The target is the bacterial enzyme MurD (UDP-N-acetylmuramoylalanine--D-glutamate ligase): MERIRGVDGVLFVNDSKATNAEAAAPALAAYPRIRWIVGGQAKTRELGETAKSLSHVVKAYTIGEAGPMFAALLGEAGVDVAECETLEKATKCAAEDSQAGDTILLSPAAASFDQFKDFEDRGDAFKRLVGEL

The starting binder is a nanobody, numbered sequentially along its chain: EVQLQASGGGFVQPGGSLRLSCAASGSTSSVYAMGWFRQAPGKEREFVSAILIRGPPKSYYADSVKGRFTISRDNSKNTVYLQMNSLRAEDTATYYCAPLRISPSADEDDYWGQGTQVTVSS

Computed backbone of the complex, before any changes:
Amino acid sequence: MERIRGVDGVLFVNDSKATNAEAAAPALAAYPRIRWIVGGQAKTRELGETAKSLSHVVKAYTIGEAGPMFAALLGEAGVDVAECETLEKATKCAAEDSQAGDTILLSPAAASFDQFKDFEDRGDAFKRLVGEL
Amino acid sequence: EVQLQASGGGFVQPGGSLRLSCAASGSTSSVYAMGWFRQAPGKEREFVSAILIRGPPKSYYADSVKGRFTISRDNSKNTVYLQMNSLRAEDTATYYCAPLRISPSADEDDYWGQGTQVTVSS
């Protein structure tokens, strides 16, 4: 997990290396009010360990090929969901929705190959997008 | 433990239509959504569509099938359908239905069953 920026009480965290639910779960547990950017190329059909920390998630912003699947799962779990398709839109929407005390978290629980070269490219894109806010 | 049977596949020309069925039996109490997935030869399995099976029906679609495929349910028969219209060669795949699960890693069911073959060819 990489803290990128704190502005007006909003924290931006890059956890792009989280390419599955087990890898994403620690970040969801670590912050109390999360705007969760999730999705990409996933082979699983469950939330897995991330389900244990959904009470921390204020809203999810789904992206990538598996975005619709995550929207179905998170919606069924009672999480407010915005289907954003791309990291750019998800970052902008989460920032616009945010309040002091929120953490905007890129912890995708999915591989990046549908839209990016690798998870480092996805993380670099997120850092660039956050820098442009 | 839920048992799922996908059926309705077949051979169809480009532009044609097919309707797939996914019948559920056994214990469905932990299943809140059903999904369709497909796998073409030499490719990764990919998400196609999902529908919530409790509460108001809400449907989700992969971008590649939006506007062409429609998912629906008949809860009295514990069955989910996938209406596939305007079929293209790239829709050729084995289609699988499976439950979408929220539960945290306690029960990992990777079994996909046999699926149903859809072949789109002139």

All structures and binding effects described here are computed predictions, and none has been measured.

## Candidate 1: R101F and I102V

R101F with I102V on the binder: predicted binding is sharply down against the reference, which is the starting design. In CDR3, R101 makes backbone-to-backbone hydrogen bonds with target R45 and L47, while I102 rests against target L47, E76 and A77. Phenylalanine removes a positive charge and valine shortens the hydrophobic reach, but the variant has no reliable pose, and their effects cannot be separated here.

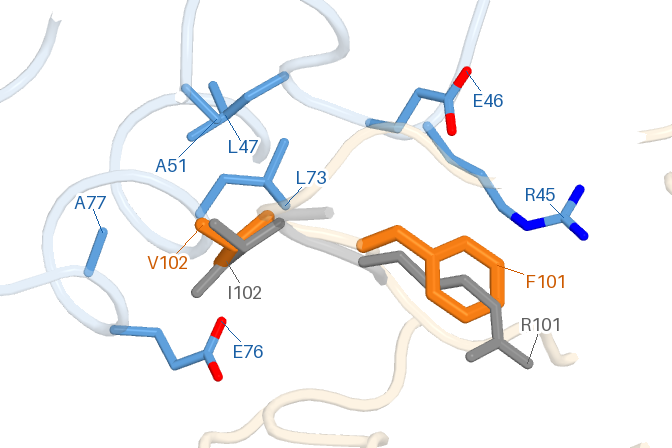
R101F and I102V near target R45, L47, E76 and A77, with old side chains gray, new ones orange and target residues blue. In every panel, a dashed line is a polar contact in that particular model; some don't hold up in repeat predictions, and the text doesn't count them.

## Candidate 2: P99Y and L100E

In silico, the P99Y/L100E variant's affinity falls far below the reference's. The backbone of CDR3 residue P99 hydrogen-bonds to target R45, and binder L100 lies against target L73. The variant cannot be placed with confidence. Losing proline's rigidity or putting a carboxylate against a leucine could each be costly.

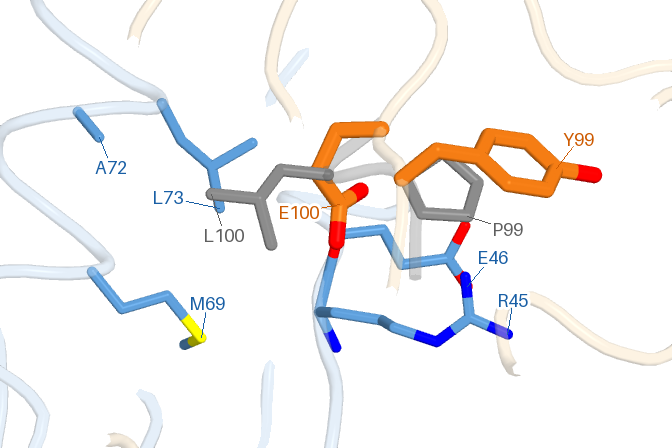
P99Y and L100E, overlaid on the reference pose, near target R45, M69 and L73.

## Candidate 3: A50S and E108S

Here A50S and E108S are examined together, and predicted binding is greatly diminished. Binder A50, in CDR2, only grazes target A72, and E108, in CDR3, only grazes target E46. No dependable pose emerges, and such marginal contacts do not explain so large a loss.

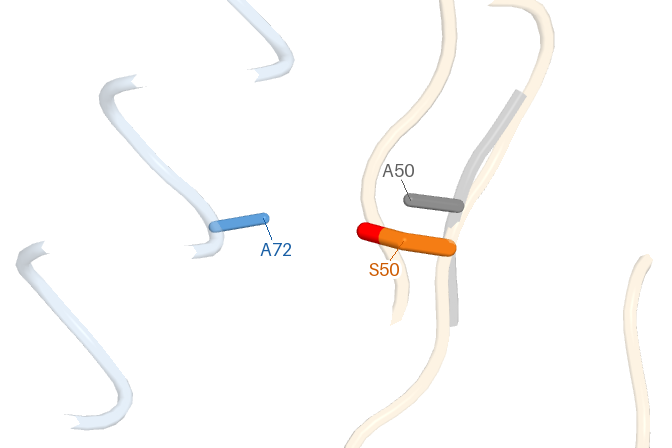
A50S beside target A72.

## Candidate 4: L100G and I102F

The L100G/I102F variant is predicted to engage the target much less strongly than the reference does. Glycine removes the side chain that meets target L73 and loosens CDR3, while phenylalanine brings a rigid ring to the spot beside target L47, E76 and A77. With the pose uncertain, either could be responsible.

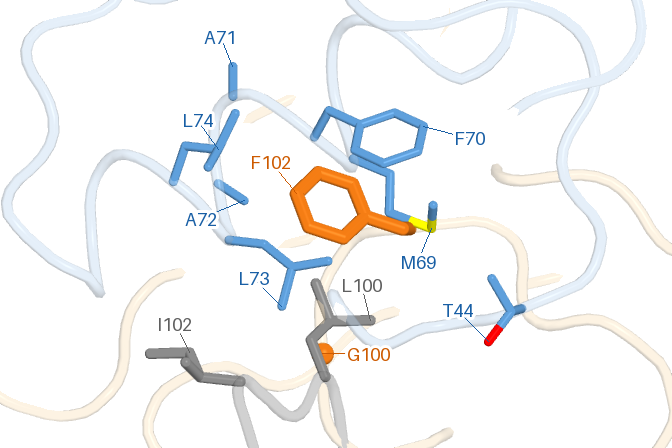
L100G and I102F, overlaid on the reference pose, near target M69, A72 and L73.

## Candidate 5: R101F

Of the reference and the R101F variant, the better predicted binder is the reference. Binder R101 sits close to target R45, so removing its charge might seem helpful, and its backbone hydrogen bonds need no particular side chain. Yet the variant finds no convincing pose, so relieving that repulsion is not enough in this background. The loss is smaller than in candidate 1, suggesting that I102V added harm there.

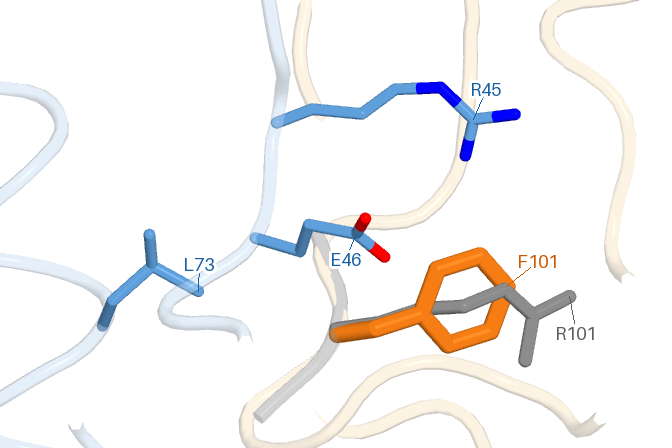
R101F near target R45, E46 and L73.

## Candidate 6: L100M

L100M on the binder: computed binding is down against the reference. Methionine keeps the hydrophobic character that suits target L73, but it is unbranched and more flexible than leucine. The pose becomes uncertain, which hints that shape matters here as well as hydrophobicity.

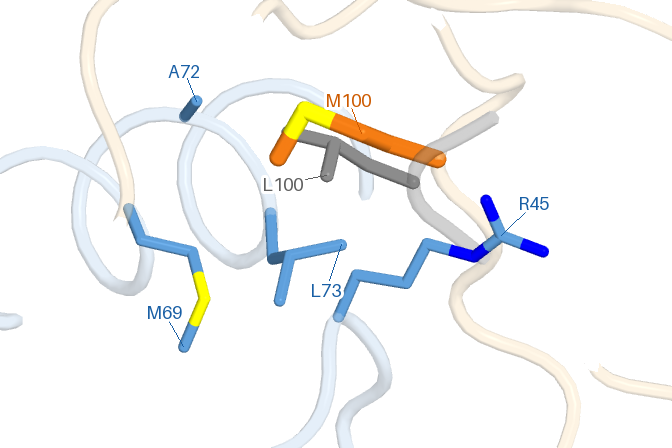
L100M near target R45, M69, A72 and L73.

## Candidate 7: A50W and S105N

In silico, affinity declines steeply for the A50W/S105N variant. Binder A50 brushes target A72, and S105, in CDR3, brushes target G48 and E49. Tryptophan may be too bulky so near the target helix, but there is no trustworthy pose, and the asparagine could also contribute.

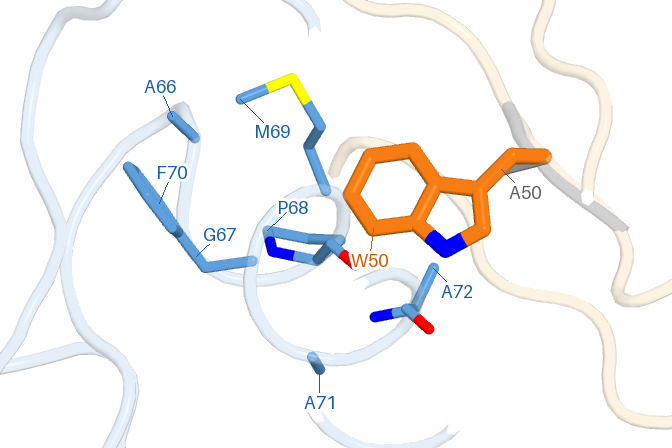
A50W, overlaid on the reference pose, near target P68, M69 and A72.

## Candidate 8: I102G

Here the mutation is I102G, and modelled binding is diminished by it. Where isoleucine nestled against target L47, E76 and A77, glycine scarcely reaches target L47 and A51. Binder L52 gains a contact with target E76, but binder R101 loses its backbone hydrogen bonds to target R45 and L47. I102 therefore seems both to fill space and to hold the neighboring backbone in register.

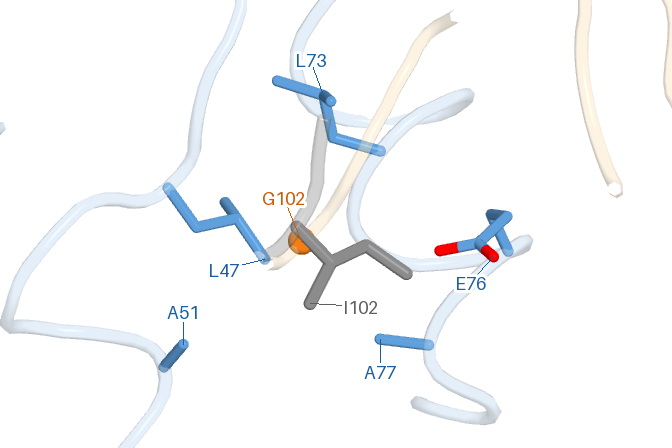
I102G near target L47, A51, E76 and A77.

## Candidate 9: S29D and S30G

The S29D/S30G variant is expected to bind far more weakly than the reference. Neither CDR1 serine touches the target consistently, and the variant has no well-defined pose. The contacts offer no explanation, although the added charge and flexibility might alter the loop's shape.

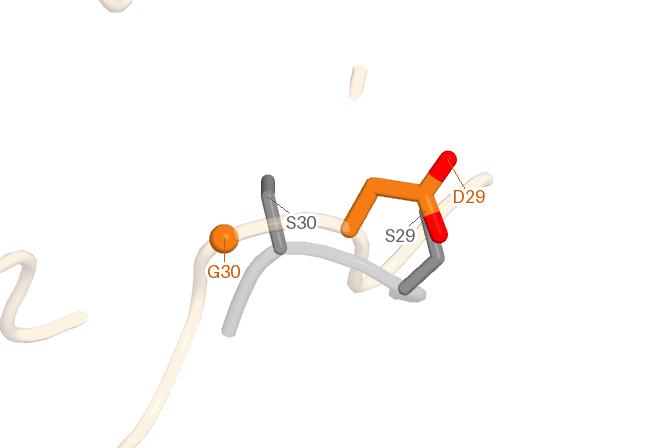
S29D and S30G, overlaid on the reference pose, with no target residue close enough to draw.

## Candidate 10: L100I

Between the reference and the L100I variant, the prediction favors the reference by a wide margin. Isoleucine matches leucine in size but branches closer to the backbone, and even this change leaves the pose unresolved. Together with L100M, it suggests that the site against target L73 wants leucine's particular shape.

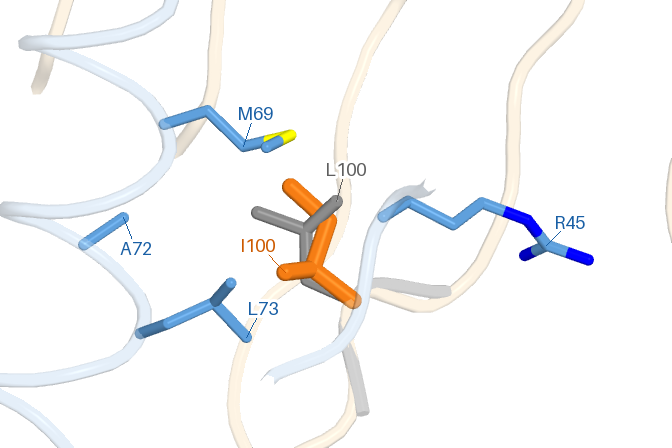
L100I near target R45, M69, A72 and L73.

## Candidate 11: S103G and D109Y

S103G with D109Y on the binder: predicted binding is about level with the reference. In CDR3, G103 keeps serine's light touch on target E46 and G48 and also skims target A51, while Y109 loses the backbone hydrogen bond that D109 made to target R45. Binder I102 gains a backbone hydrogen bond with target G48, and binder P104 shifts from target A51 and K52 to G48 and E49. Gains and losses appear to cancel, and neither mutation is carried forward.

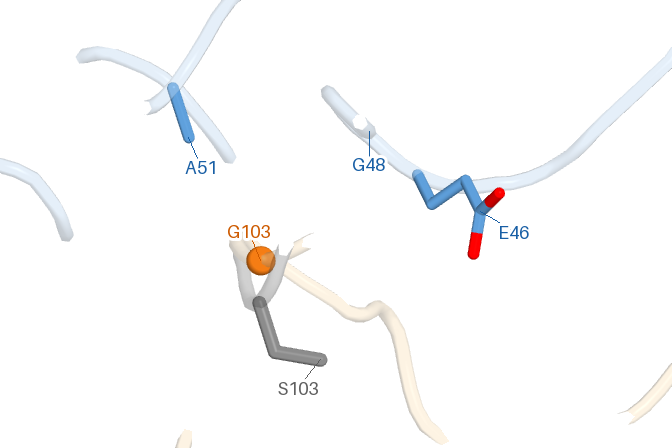
S103G near target E46, G48 and A51.

## Candidate 12: P104W

In silico, the P104W variant's affinity drops well below the reference's. This CDR3 proline sits against target A51 and K52, at the edge of a helix. Tryptophan is much larger and frees the backbone, so crowding or a changed loop shape could explain why no credible pose is found.

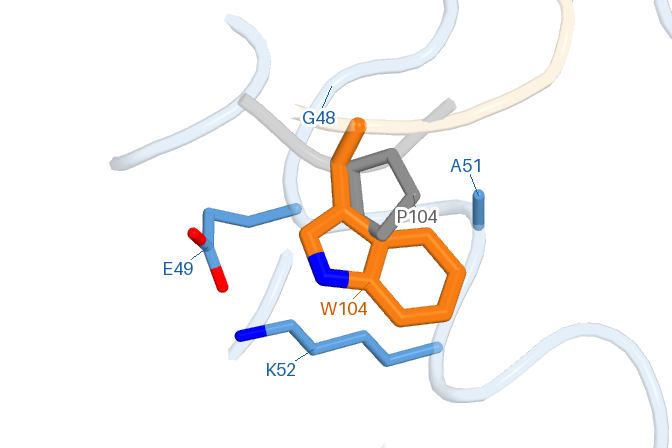
P104W near target G48, E49, A51 and K52.

## Candidate 13: R101A

Here R101A is examined, and computed binding is greatly reduced. Alanine could in principle keep the backbone hydrogen bonds to target R45 and L47, yet the variant has no reliable pose. It removes the charge just as phenylalanine does but fares worse, so a large side chain may help support this stretch of CDR3.

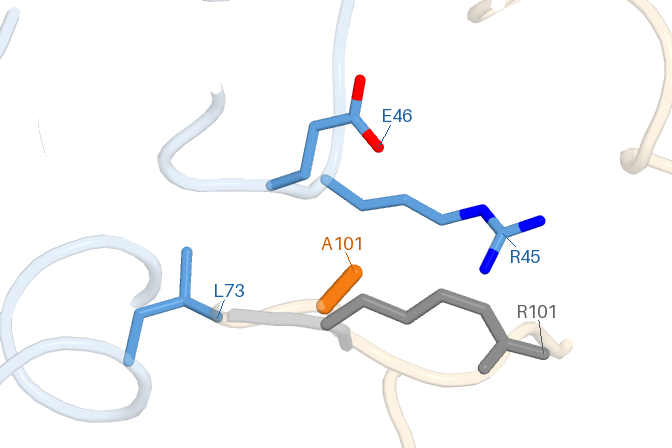
R101A near target R45, E46 and L73.

## Candidate 14: D110S

The D110S variant is predicted to engage the target less strongly than the reference. D110, in CDR3, makes only glancing contact with target R45, and serine makes no steady contact at all. The aspartate may offer some electrostatic attraction to that arginine, though the evidence is thin.

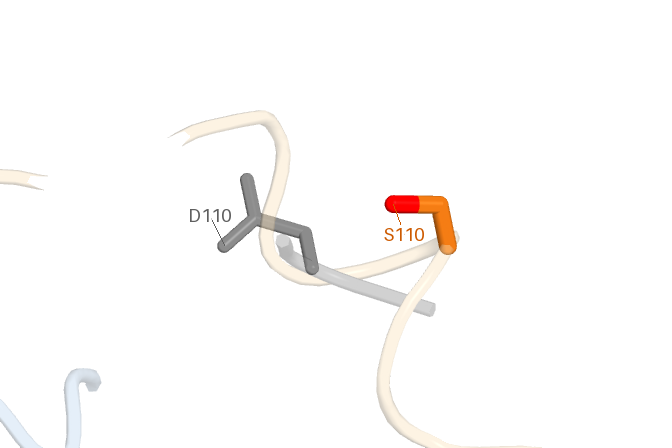
D110S, with the old binder overlaid on the new pose and no target residue close enough to draw.

## Candidate 15: A33I and R101F

Of the reference and the A33I/R101F variant, the better predicted binder is the variant. In CDR1, A33 had no steady contact, whereas isoleucine reaches target A72, L73 and E76, extending the hydrophobic contact along the helix. Binder F101 keeps the backbone hydrogen bonds to target R45 and L47 without the like-charge repulsion.

Because R101F alone was unfavorable, A33I is what makes the difference, plausibly by anchoring the binder on the helix. A33I is not tested alone, so whether F101 helps or is merely tolerated remains open. Both mutations are carried forward into the new reference.

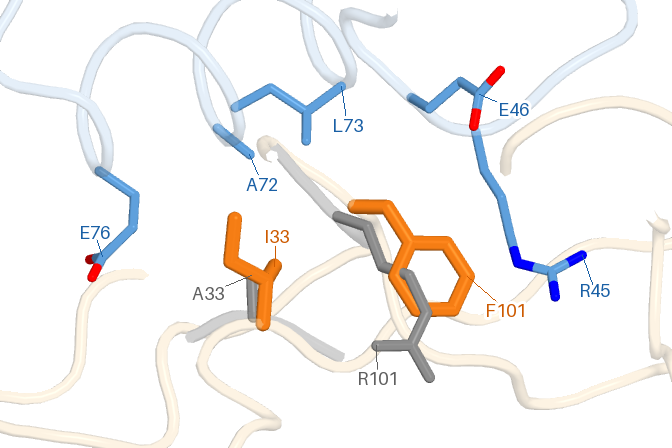
A33I and R101F near target R45, A72, L73 and E76.

## Candidate 16: A50P

A50P on the binder: predicted binding is far down against the reference. The binder adopts a different pose, in which position 50 leaves target A72 and just grazes target A100. Proline lacks a backbone NH and may distort the strand at the base of CDR2. Serine and tryptophan here also accompanied large losses, though each came with a second mutation.

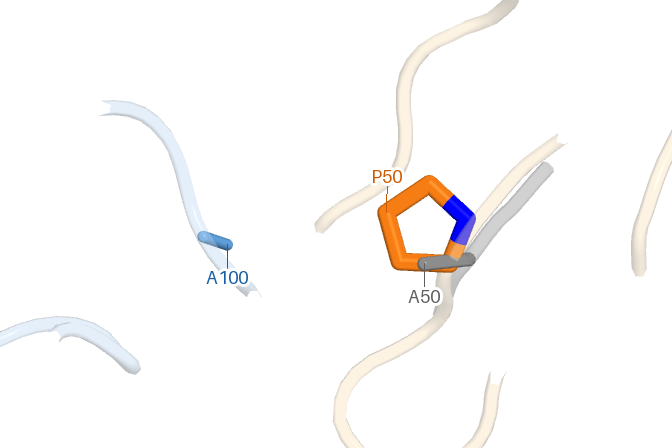
A50P near target A100, with the old binder overlaid on the new pose.

## Candidate 17: L100Q

In silico, the L100Q variant's affinity declines sharply relative to the reference. Binder L100 now lies against target R45, M69 and L73, a largely hydrophobic setting that probably gives glutamine's amide few partners. The pose is again uncertain, consistent with a site that wants both leucine's shape and its nonpolar character.

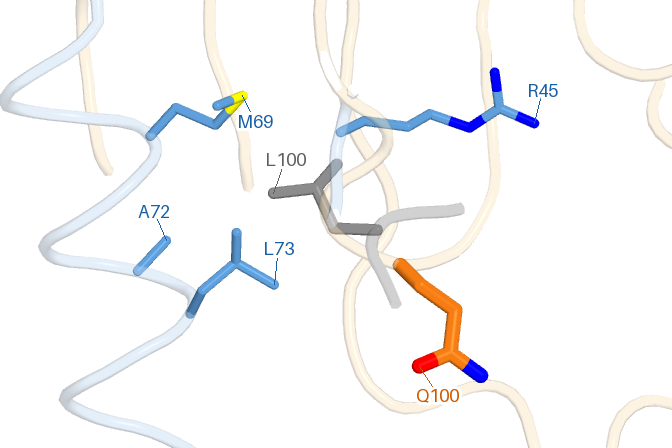
L100Q, overlaid on the reference pose, near target R45, M69 and L73.

## Candidate 18: Y32M

Here Y32M is examined, and predicted binding is enhanced by it. Both tyrosine and methionine at this CDR1 position rest against target E76, so the contacts alone do not explain the gain. The slimmer, more flexible methionine may settle more easily beside binder I33. The mutation is kept.

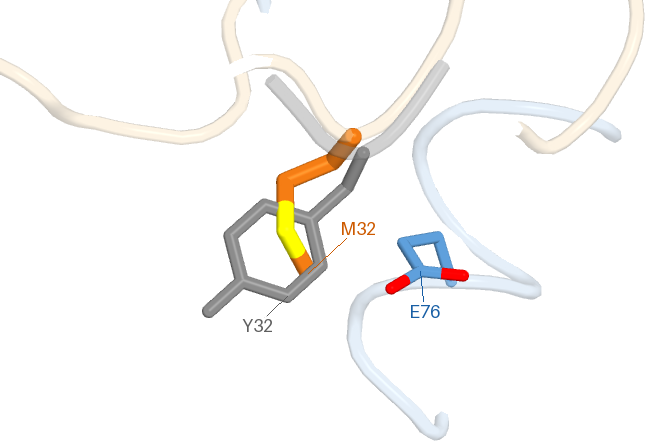
Y32M beside target E76.

## What this target wants

The best design is candidate 18, which carries Y32M, A33I and R101F: EVQLQASGGGFVQPGGSLRLSCAASGSTSSVMIMGWFRQAPGKEREFVSAILIRGPPKSYYADSVKGRFTISRDNSKNTVYLQMNSLRAEDTATYYCAPLFISPSADEDDYWGQGTQVTVSS

It is predicted to bind far better than the starting design, although its modelled interface is only moderately confident.

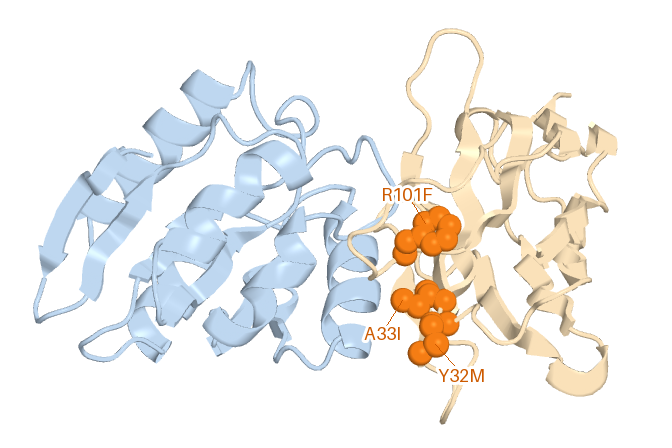
The final complex, with the target pale blue, the binder pale orange and the side chains that differ from the start as orange spheres.

The predictions favor hydrophobic coverage of the target helix from P68 to A77. On the binder, that means methionine at 32 against target E76, isoleucine at 33 against target A72, L73 and E76, leucine specifically at 100 against target M69 and L73, and isoleucine at 102 against target E76 and A77. The framework aromatics F37, F47 and Y60 complete this surface, though they are never varied.

The other anchor is the target loop around R45. The binder's P99 backbone hydrogen-bonds to target R45, and its F101 backbone pairs with target R45 and L47. Binder F37, A98 and W112 surround that arginine, and binder P104 rests on target G48. The predictions favor keeping both prolines and a large residue at 101, with phenylalanine succeeding only alongside I33.

They disfavor replacing binder L100, even conservatively, shrinking 101 or 102, putting tryptophan at 104 or proline at 50, and swapping D110 for serine. Lightly contacting positions are therefore not automatically free to change. Like charges remain between binder E46 and target E65, and between binder D63 and target E85, and whether relieving them would help is untested.